# Editing a minibinder against the sporulation protein YabP

This site on YabP, a sporulation protein from Eubacteriales, posed a mixed chemical problem. Its strands presented hydrophobic side chains and open backbone groups right beside charged residues, with a largely nonpolar helix nearby. A binder had to cover greasy surface while accommodating the polar groups around it.

Target sequence: MTEEKNTNRLPHQIILDNRKNLSVSGVENIESFDDNTIILITSMGELTIRGTELHITKSNVETGELIMDGSITDLIYTERVPKKETSGKLFGRLFGA

Starting minibinder, 83 residues: MSLDEVEALAREALADYADDAEVFLAGPVSYKKYPFDNDEGEGIIYVFRFDSPESDEYVNFALYVSDDGDVLFILAARKRYPQ

Here is the predicted structure of the unmutated complex.
């Protein structure tokens, strides 16, 4: 007897409008940001956004909602970094808000 | 609010951000501005970049300053130059 784990804790959706505005839900943290790269930790993995003049215009950590603007070239998902999690001690800190 | 005033707030936030903030406070600073206008307010996002004079690291602070002069929100991130 085993249970089927329901790991879908927060819905994750993106809405990309003309590659200039991106709305994201299910955001757990902002890993890093600059005008060329925004990296978000989401319920479905790490989302890397690349482009130019990127900037976050709204972020609500309690609801997991984030909105950004800029010129977007890439949206890239990778799995959450659990593989070296044990040493995950760079400084053990998120580089974000 | 003037740029000098916004920068002073960014430096104050940086001082609270990390134990080694003095390194970044001593280094060069640059910034970019972006408008914002949403249901939380409207104004200017000032994205400051504080480079370390001792390493290839830098810290970004984004300060969301309303047209009324209130700081609505602050984001911070620490990054390293590519090799």
């Amino acid at each position: 007897m085993t249970e089927e784990k329901n790991t879908n804790r927060l819905p994750h959706q993106i809405i990309l409008d003309n590659r200039k505005n991106l709305s994201v839900s299910g955001v757990e943290n902002i890993e890093s940001f600059d005008d060329n790269t925004i990296i978000l930790i989401t319920s479905m993995g790490e989302l890397t956004i690349r482009g130019t003049e990127l900037h976050i215009t709204k972020s609500n950590v309690e609801t997991g909602e984030l909105i950004m603007d800029g010129s977007i070239t890439d949206l890239i998902y990778t799995e959450r970094v659990p593989k070296k999690e044990t040493s995950g001690k760079l400084f053990g800190r998120l580089f974000g808000a | 609010m003037s740029l000098d005033e916004v920068e002073a707030l960014a430096r104050e936030a940086l001082a609270d951000y990390a134990d080694d903030a003095e390194v970044f406070l001593a280094g060069p600073v640059s910034y970019k501005k972006y408008p914002f206008d949403n249901d939380e307010g409207e104004g200017i996002i000032y994205v400051f970049r504080f480079d370390s004079p001792e390493s290839d690291e830098y810290v970004n602070f984004a300060l969301y300053v309303s047209d009324d002069g209130d700081v609505l929100f602050i984001l911070a991130a620490r990054k390293r130059y590519p090799q």

All structures and binding effects described here were computed, not measured. Each step compared a variant with the baseline, the best design up to that point.

## Step 1: N60W+Y64L

N60W+Y64L was predicted to destabilize the complex severely. In the binder's third strand, N60 had hydrogen-bonded to the backbone of target F33, and Y64 to that of target I56. The variant could not be placed reliably. Losing those bonds was a plausible cause, though the two edits could not be judged separately.

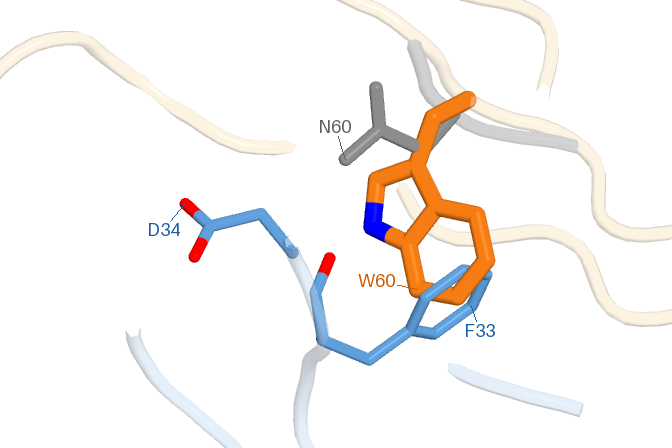
N60W overlaid on the baseline pose near target F33 and D34, with the old side chain gray, the new one orange and target residues blue. Each close-up shows one of several predicted models, with close polar atoms joined by dashes; some don't hold up in repeat predictions, and the text doesn't count them.

## Step 2: A76Q

A76Q was predicted to be neutral and was not kept. The fourth-strand alanine had grazed target F33 and F95; glutamine, in a shifted pose, only brushed F33 and apparently found no use for its amide.

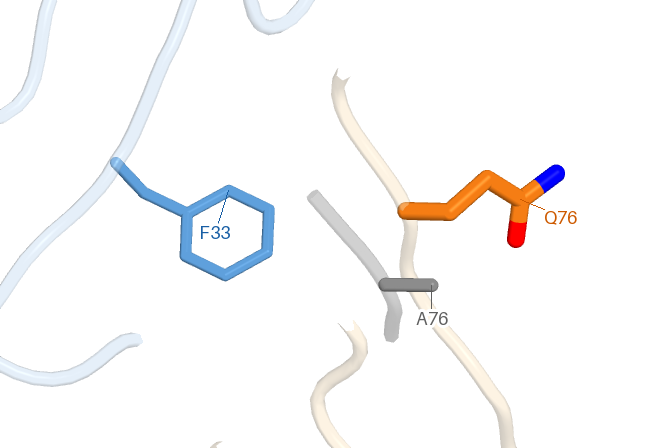
A76Q beside target F33.

## Step 3: A18Q

With A18Q, predicted binding was essentially unchanged, and the baseline stood. The pose moved, but neither side chain at this loop position made lasting contact with the target.

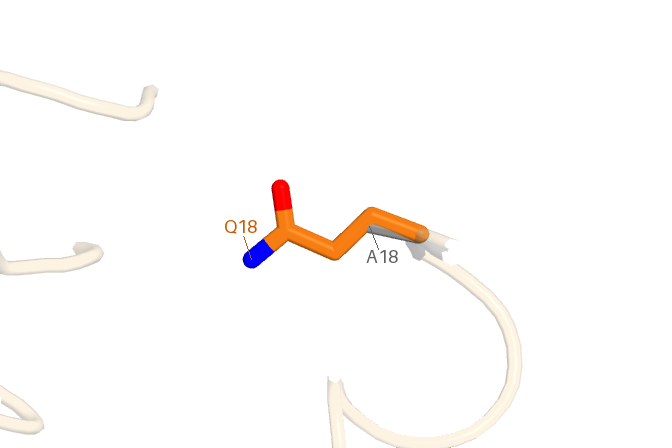
A18Q, with the old binder superposed on the new pose and no target residue near enough to draw.

## Step 4: Y34D+F73D

Y34D+F73D was predicted to weaken binding and was dropped. First-strand Y34 had rested against target E53 and H55, whereas aspartate kept only H55. In the fourth strand, D73 formed a salt bridge to target K89 where phenylalanine had lacked a consistent partner.

The pose also shifted: binder D16 and Y17 reached target L94 and T86, respectively, while binder I45 left target T57. Replacing a ring with a carboxylate near acidic target E53 may have outweighed the gains.

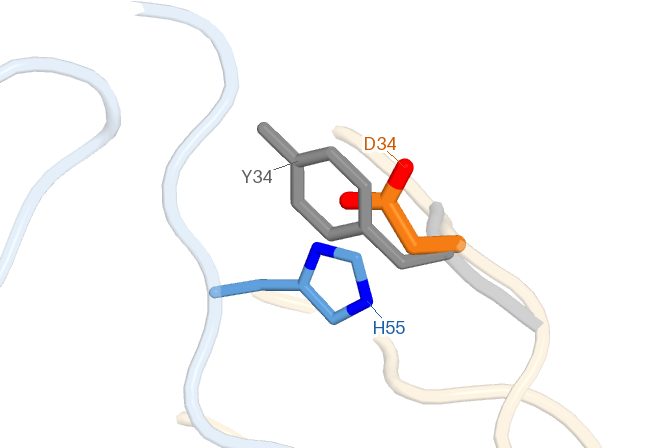
Y34D near target H55, with the old binder superposed on the new pose.

## Step 5: K79L

K79L was predicted to strengthen binding and entered the baseline. The fourth-strand lysine had lain against target S32 and D34, forming a salt bridge with the latter. Leucine kept both packing contacts without the charge. Perhaps the ion pair had barely repaid the cost of shedding water, and a compact hydrophobe covered the spot more cheaply.

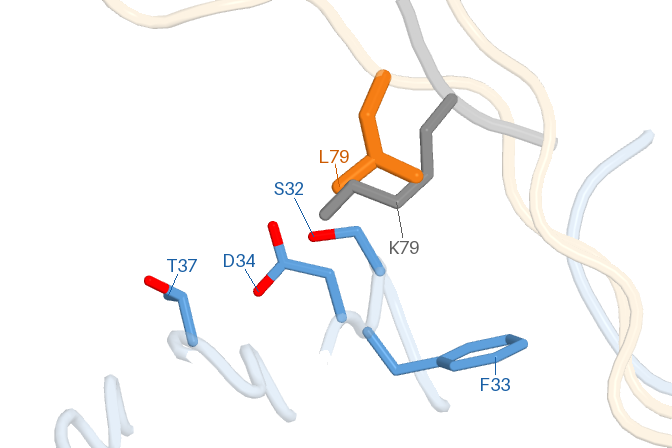
K79L among target S32, F33, D34 and T37.

## Step 6: F73D

F73D, made alone on the new baseline, was predicted to be beneficial and was carried forward. Here phenylalanine had leaned on target R93, while aspartate only skimmed target S59 and A97, so the contacts did not explain the gain. The result pointed to Y34D as the liability in step 4, although the backgrounds differed.

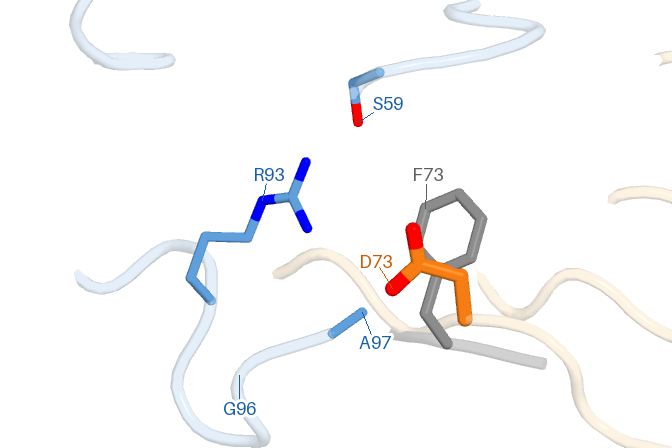
F73D with target S59, R93, G96 and A97.

## Step 7: A13S

A13S left predicted binding about the same and was not adopted. Neither alanine nor serine at this position in the binder's first helix engaged the target consistently.

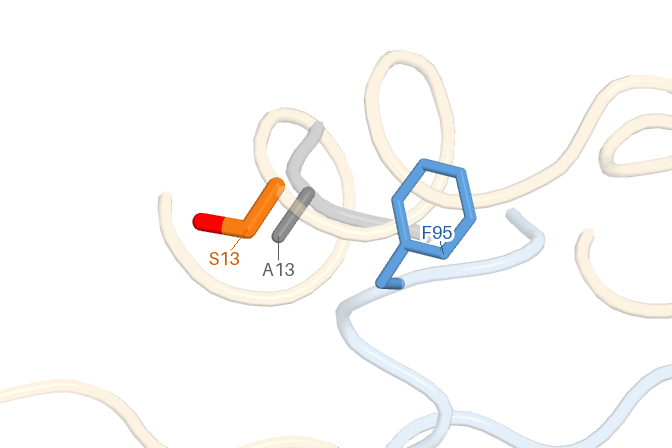
A13S and target F95.

## Step 8: N60Y

Predicted binding was far weaker with N60Y, so asparagine stayed. No dependable pose emerged to replace the one in which it had touched target F33 and bonded to its backbone. This edit isolated position 60 and, in line with the earlier tryptophan, suggested that a large ring could not substitute for a small amide so close to the target's main chain.

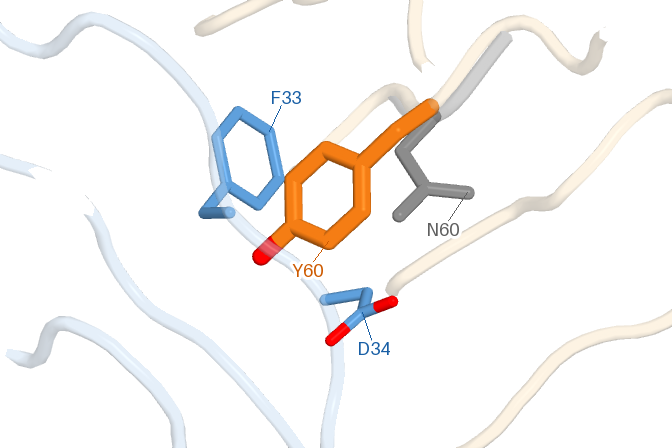
N60Y overlaid on the baseline pose beside target F33 and D34.

## Step 9: A77Y

A77Y was predicted to be strongly deleterious and was discarded. The fourth-strand alanine had tucked its methyl against target S32 and F33. Tyrosine probably had no room there, although the variant's placement was too uncertain to show this directly.

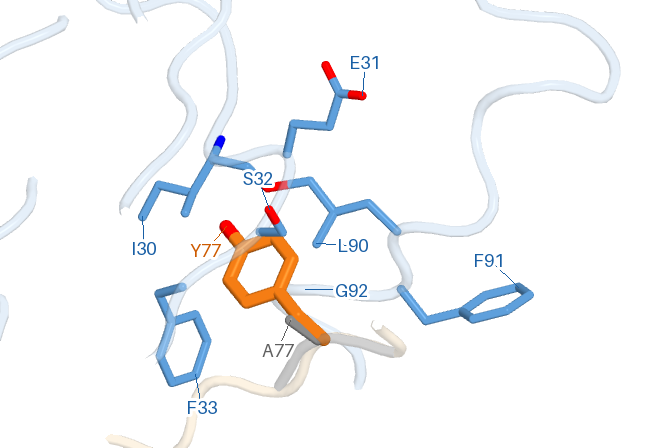
A77Y overlaid on the baseline pose among target I30, E31, S32, F33, L90, F91 and G92.

## Step 10: F61I+V65I

F61I+V65I was predicted to stabilize the complex, and both edits joined the baseline. Neither third-strand position had held a persistent target contact, and afterwards only I61 grazed target L90.

The new packing appeared elsewhere, with binder D16, V71 and A76 meeting target L94, F91 and L90, respectively. Isoleucine suits strands, and repacking within the binder may have improved the seat for the target's helix. Neither edit could be credited alone.

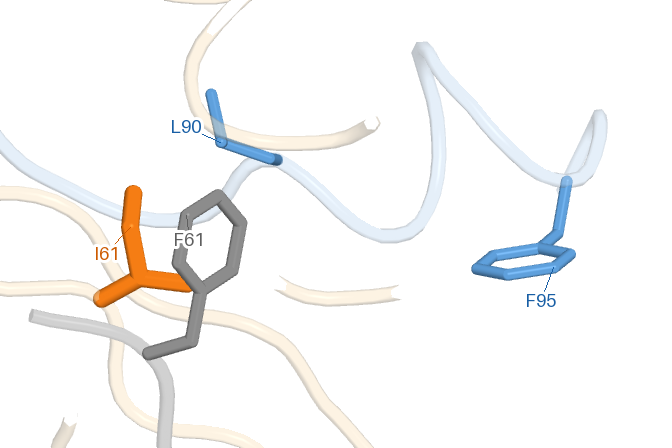
F61I near target L90 and F95.

## Step 11: L79F

L79F was predicted to weaken binding sharply, and leucine was retained. Phenylalanine still touched target S32 but gave up target D34, and binder Y17 lost its contact with target L90. Hydrophobicity alone seemed insufficient at position 79, where a rigid ring presumably fitted less well than a smaller, branched chain.

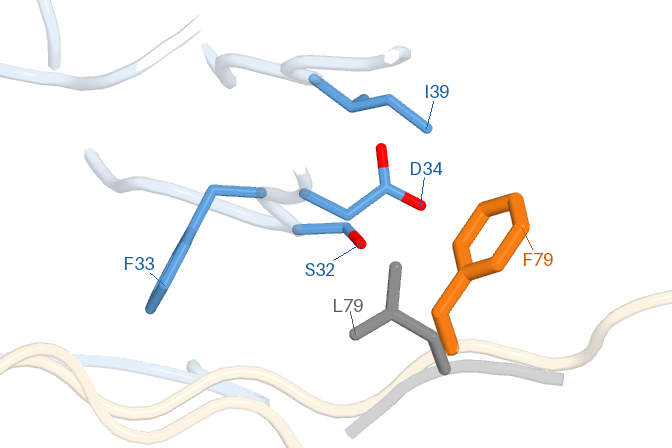
L79F with target S32, F33, D34 and I39.

## Step 12: Y17F+L79K

For Y17F+L79K, predicted binding was weaker, and neither edit was kept. In the binder's first helix, F17 preserved tyrosine's contact with target L90 and added target S87. Binder K79 stayed against target S32 but traded packing on target D34 for a salt bridge. Since this reversed step 5, lysine was the likelier cause, though Y17F was never tested alone.

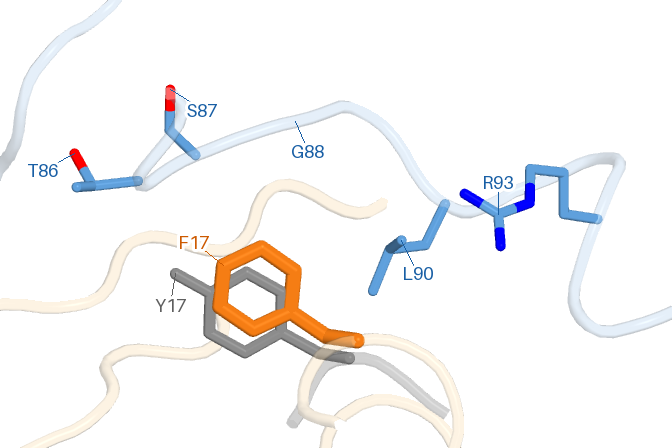
Y17F among target T86, S87, G88, L90 and R93.

## Step 13: Y34H

Y34H was predicted to destabilize the complex greatly and was set aside. Histidine touched and hydrogen-bonded to target H55 and D69, but tyrosine's contact with target E53 disappeared, as did that between binder I74 and target F95. The new polar bonds apparently could not replace the larger ring's coverage, echoing the loss of E53 seen with aspartate.

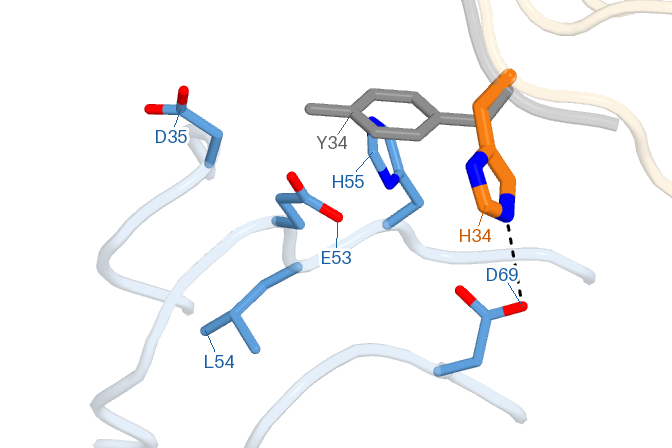
Y34H with target D35, E53, L54, H55 and D69.

## Step 14: Y34R+Y58E

Y34R+Y58E was predicted to be highly deleterious, leaving the baseline unchanged. The variant had no trustworthy pose. It lacked both the ring that had covered target E53 and H55 and the third-strand hydroxyl that had bonded to target D34. Glutamate may also have repelled that aspartate, but the blame could not be divided.

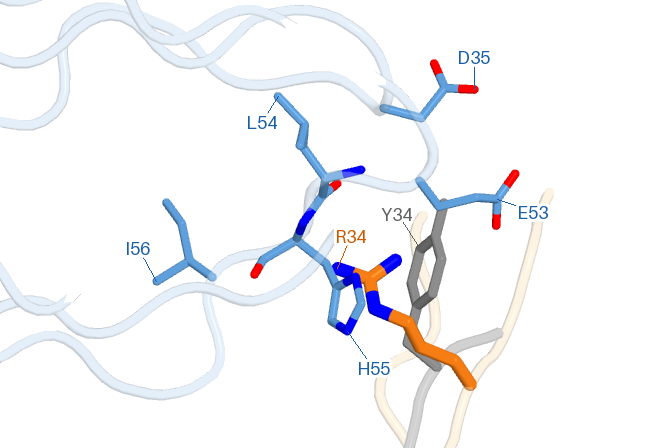
Y34R overlaid on the baseline pose near target D35, E53, L54, H55 and I56.

## Step 15: K32R+R78T

Predicted binding was much weaker with K32R+R78T, and the pair was rejected. In the first strand, arginine preserved lysine's packing and salt bridge with target D35. Fourth-strand R78 had only brushed target S32 and S87, and threonine brushed S32 alone.

However, the pose shifted, separating binder D16, Y34 and V71 from target L94, E53 and F91, respectively. The damage thus looked indirect and could not be assigned to either edit.

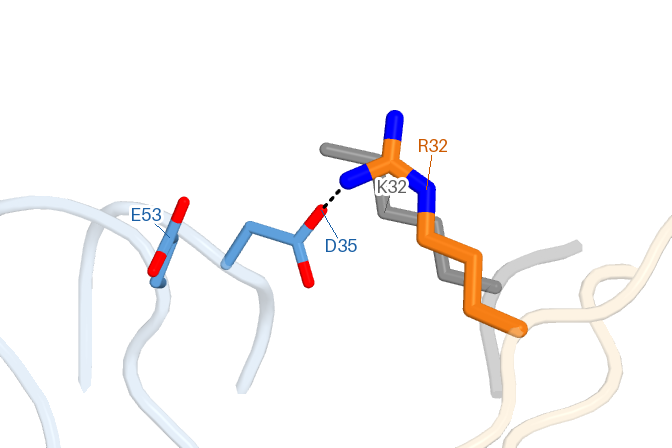
K32R beside target D35 and E53.

## Step 16: I61M

I61M was predicted to be neutral, so isoleucine remained. Methionine settled against target L90, which isoleucine had scarcely reached, but the cost of ordering a flexible chain may have offset the closer contact.

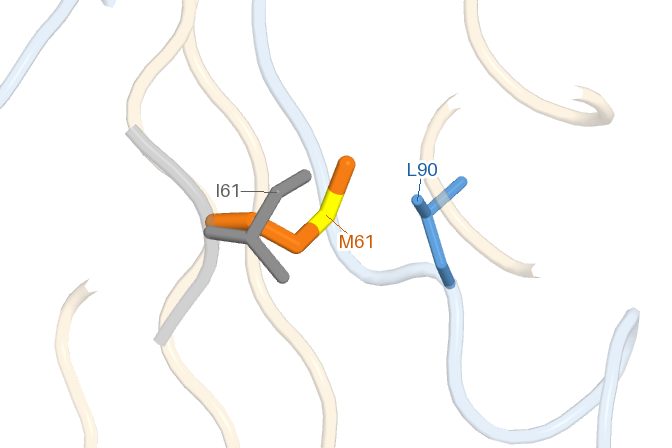
I61M next to target L90.

## The final design: F61I+V65I+F73D+K79L

The best design carried F61I+V65I+F73D+K79L. Its predicted binding was far stronger than that of the start, and its interface was modelled with confidence.

Final sequence: MSLDEVEALAREALADYADDAEVFLAGPVSYKKYPFDNDEGEGIIYVFRFDSPESDEYVNIALYISDDGDVLDILAARLRYPQ

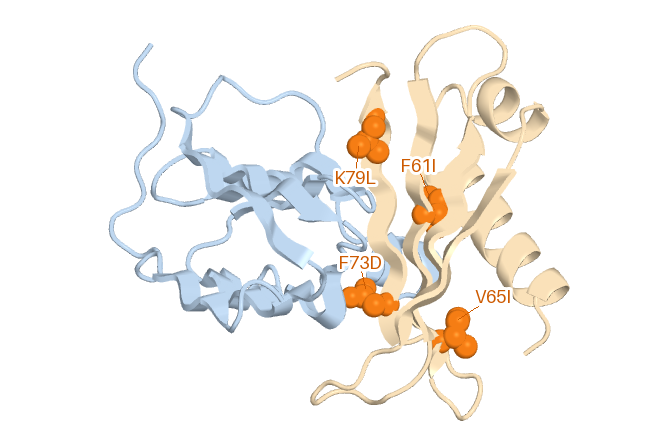
The final complex, with the target pale blue, the binder pale orange and side chains that differ from the start as orange spheres.

The predictions favored a binder sheet fitted closely to the target's strands. Binder N60 and Y64 supplied side-chain hydrogen bonds to the target backbone, while binder A62, L75 and A77 gathered around target F33. Binder I74 and A76 paired backbone to backbone with target L90 and G88, and binder D16, Y17, V71 and I74 supported the target's nonpolar helix. Binder K32, D39 and D73 formed salt bridges with target D35, K58 and K89, and binder Y58 hydrogen-bonded to target D34. Many of these contacts were never probed individually.

Among the binder positions tested, the predictions favored a small amide at 60, alanine at 77, tyrosine at 34, leucine at 79, aspartate over phenylalanine at 73, and isoleucines together at 61 and 65, with methionine tolerated at 61. They argued against aromatic bulk at 60, 77 or 79, and against giving up well-fitted packing at 34 or 79 for an extra hydrogen bond or salt bridge.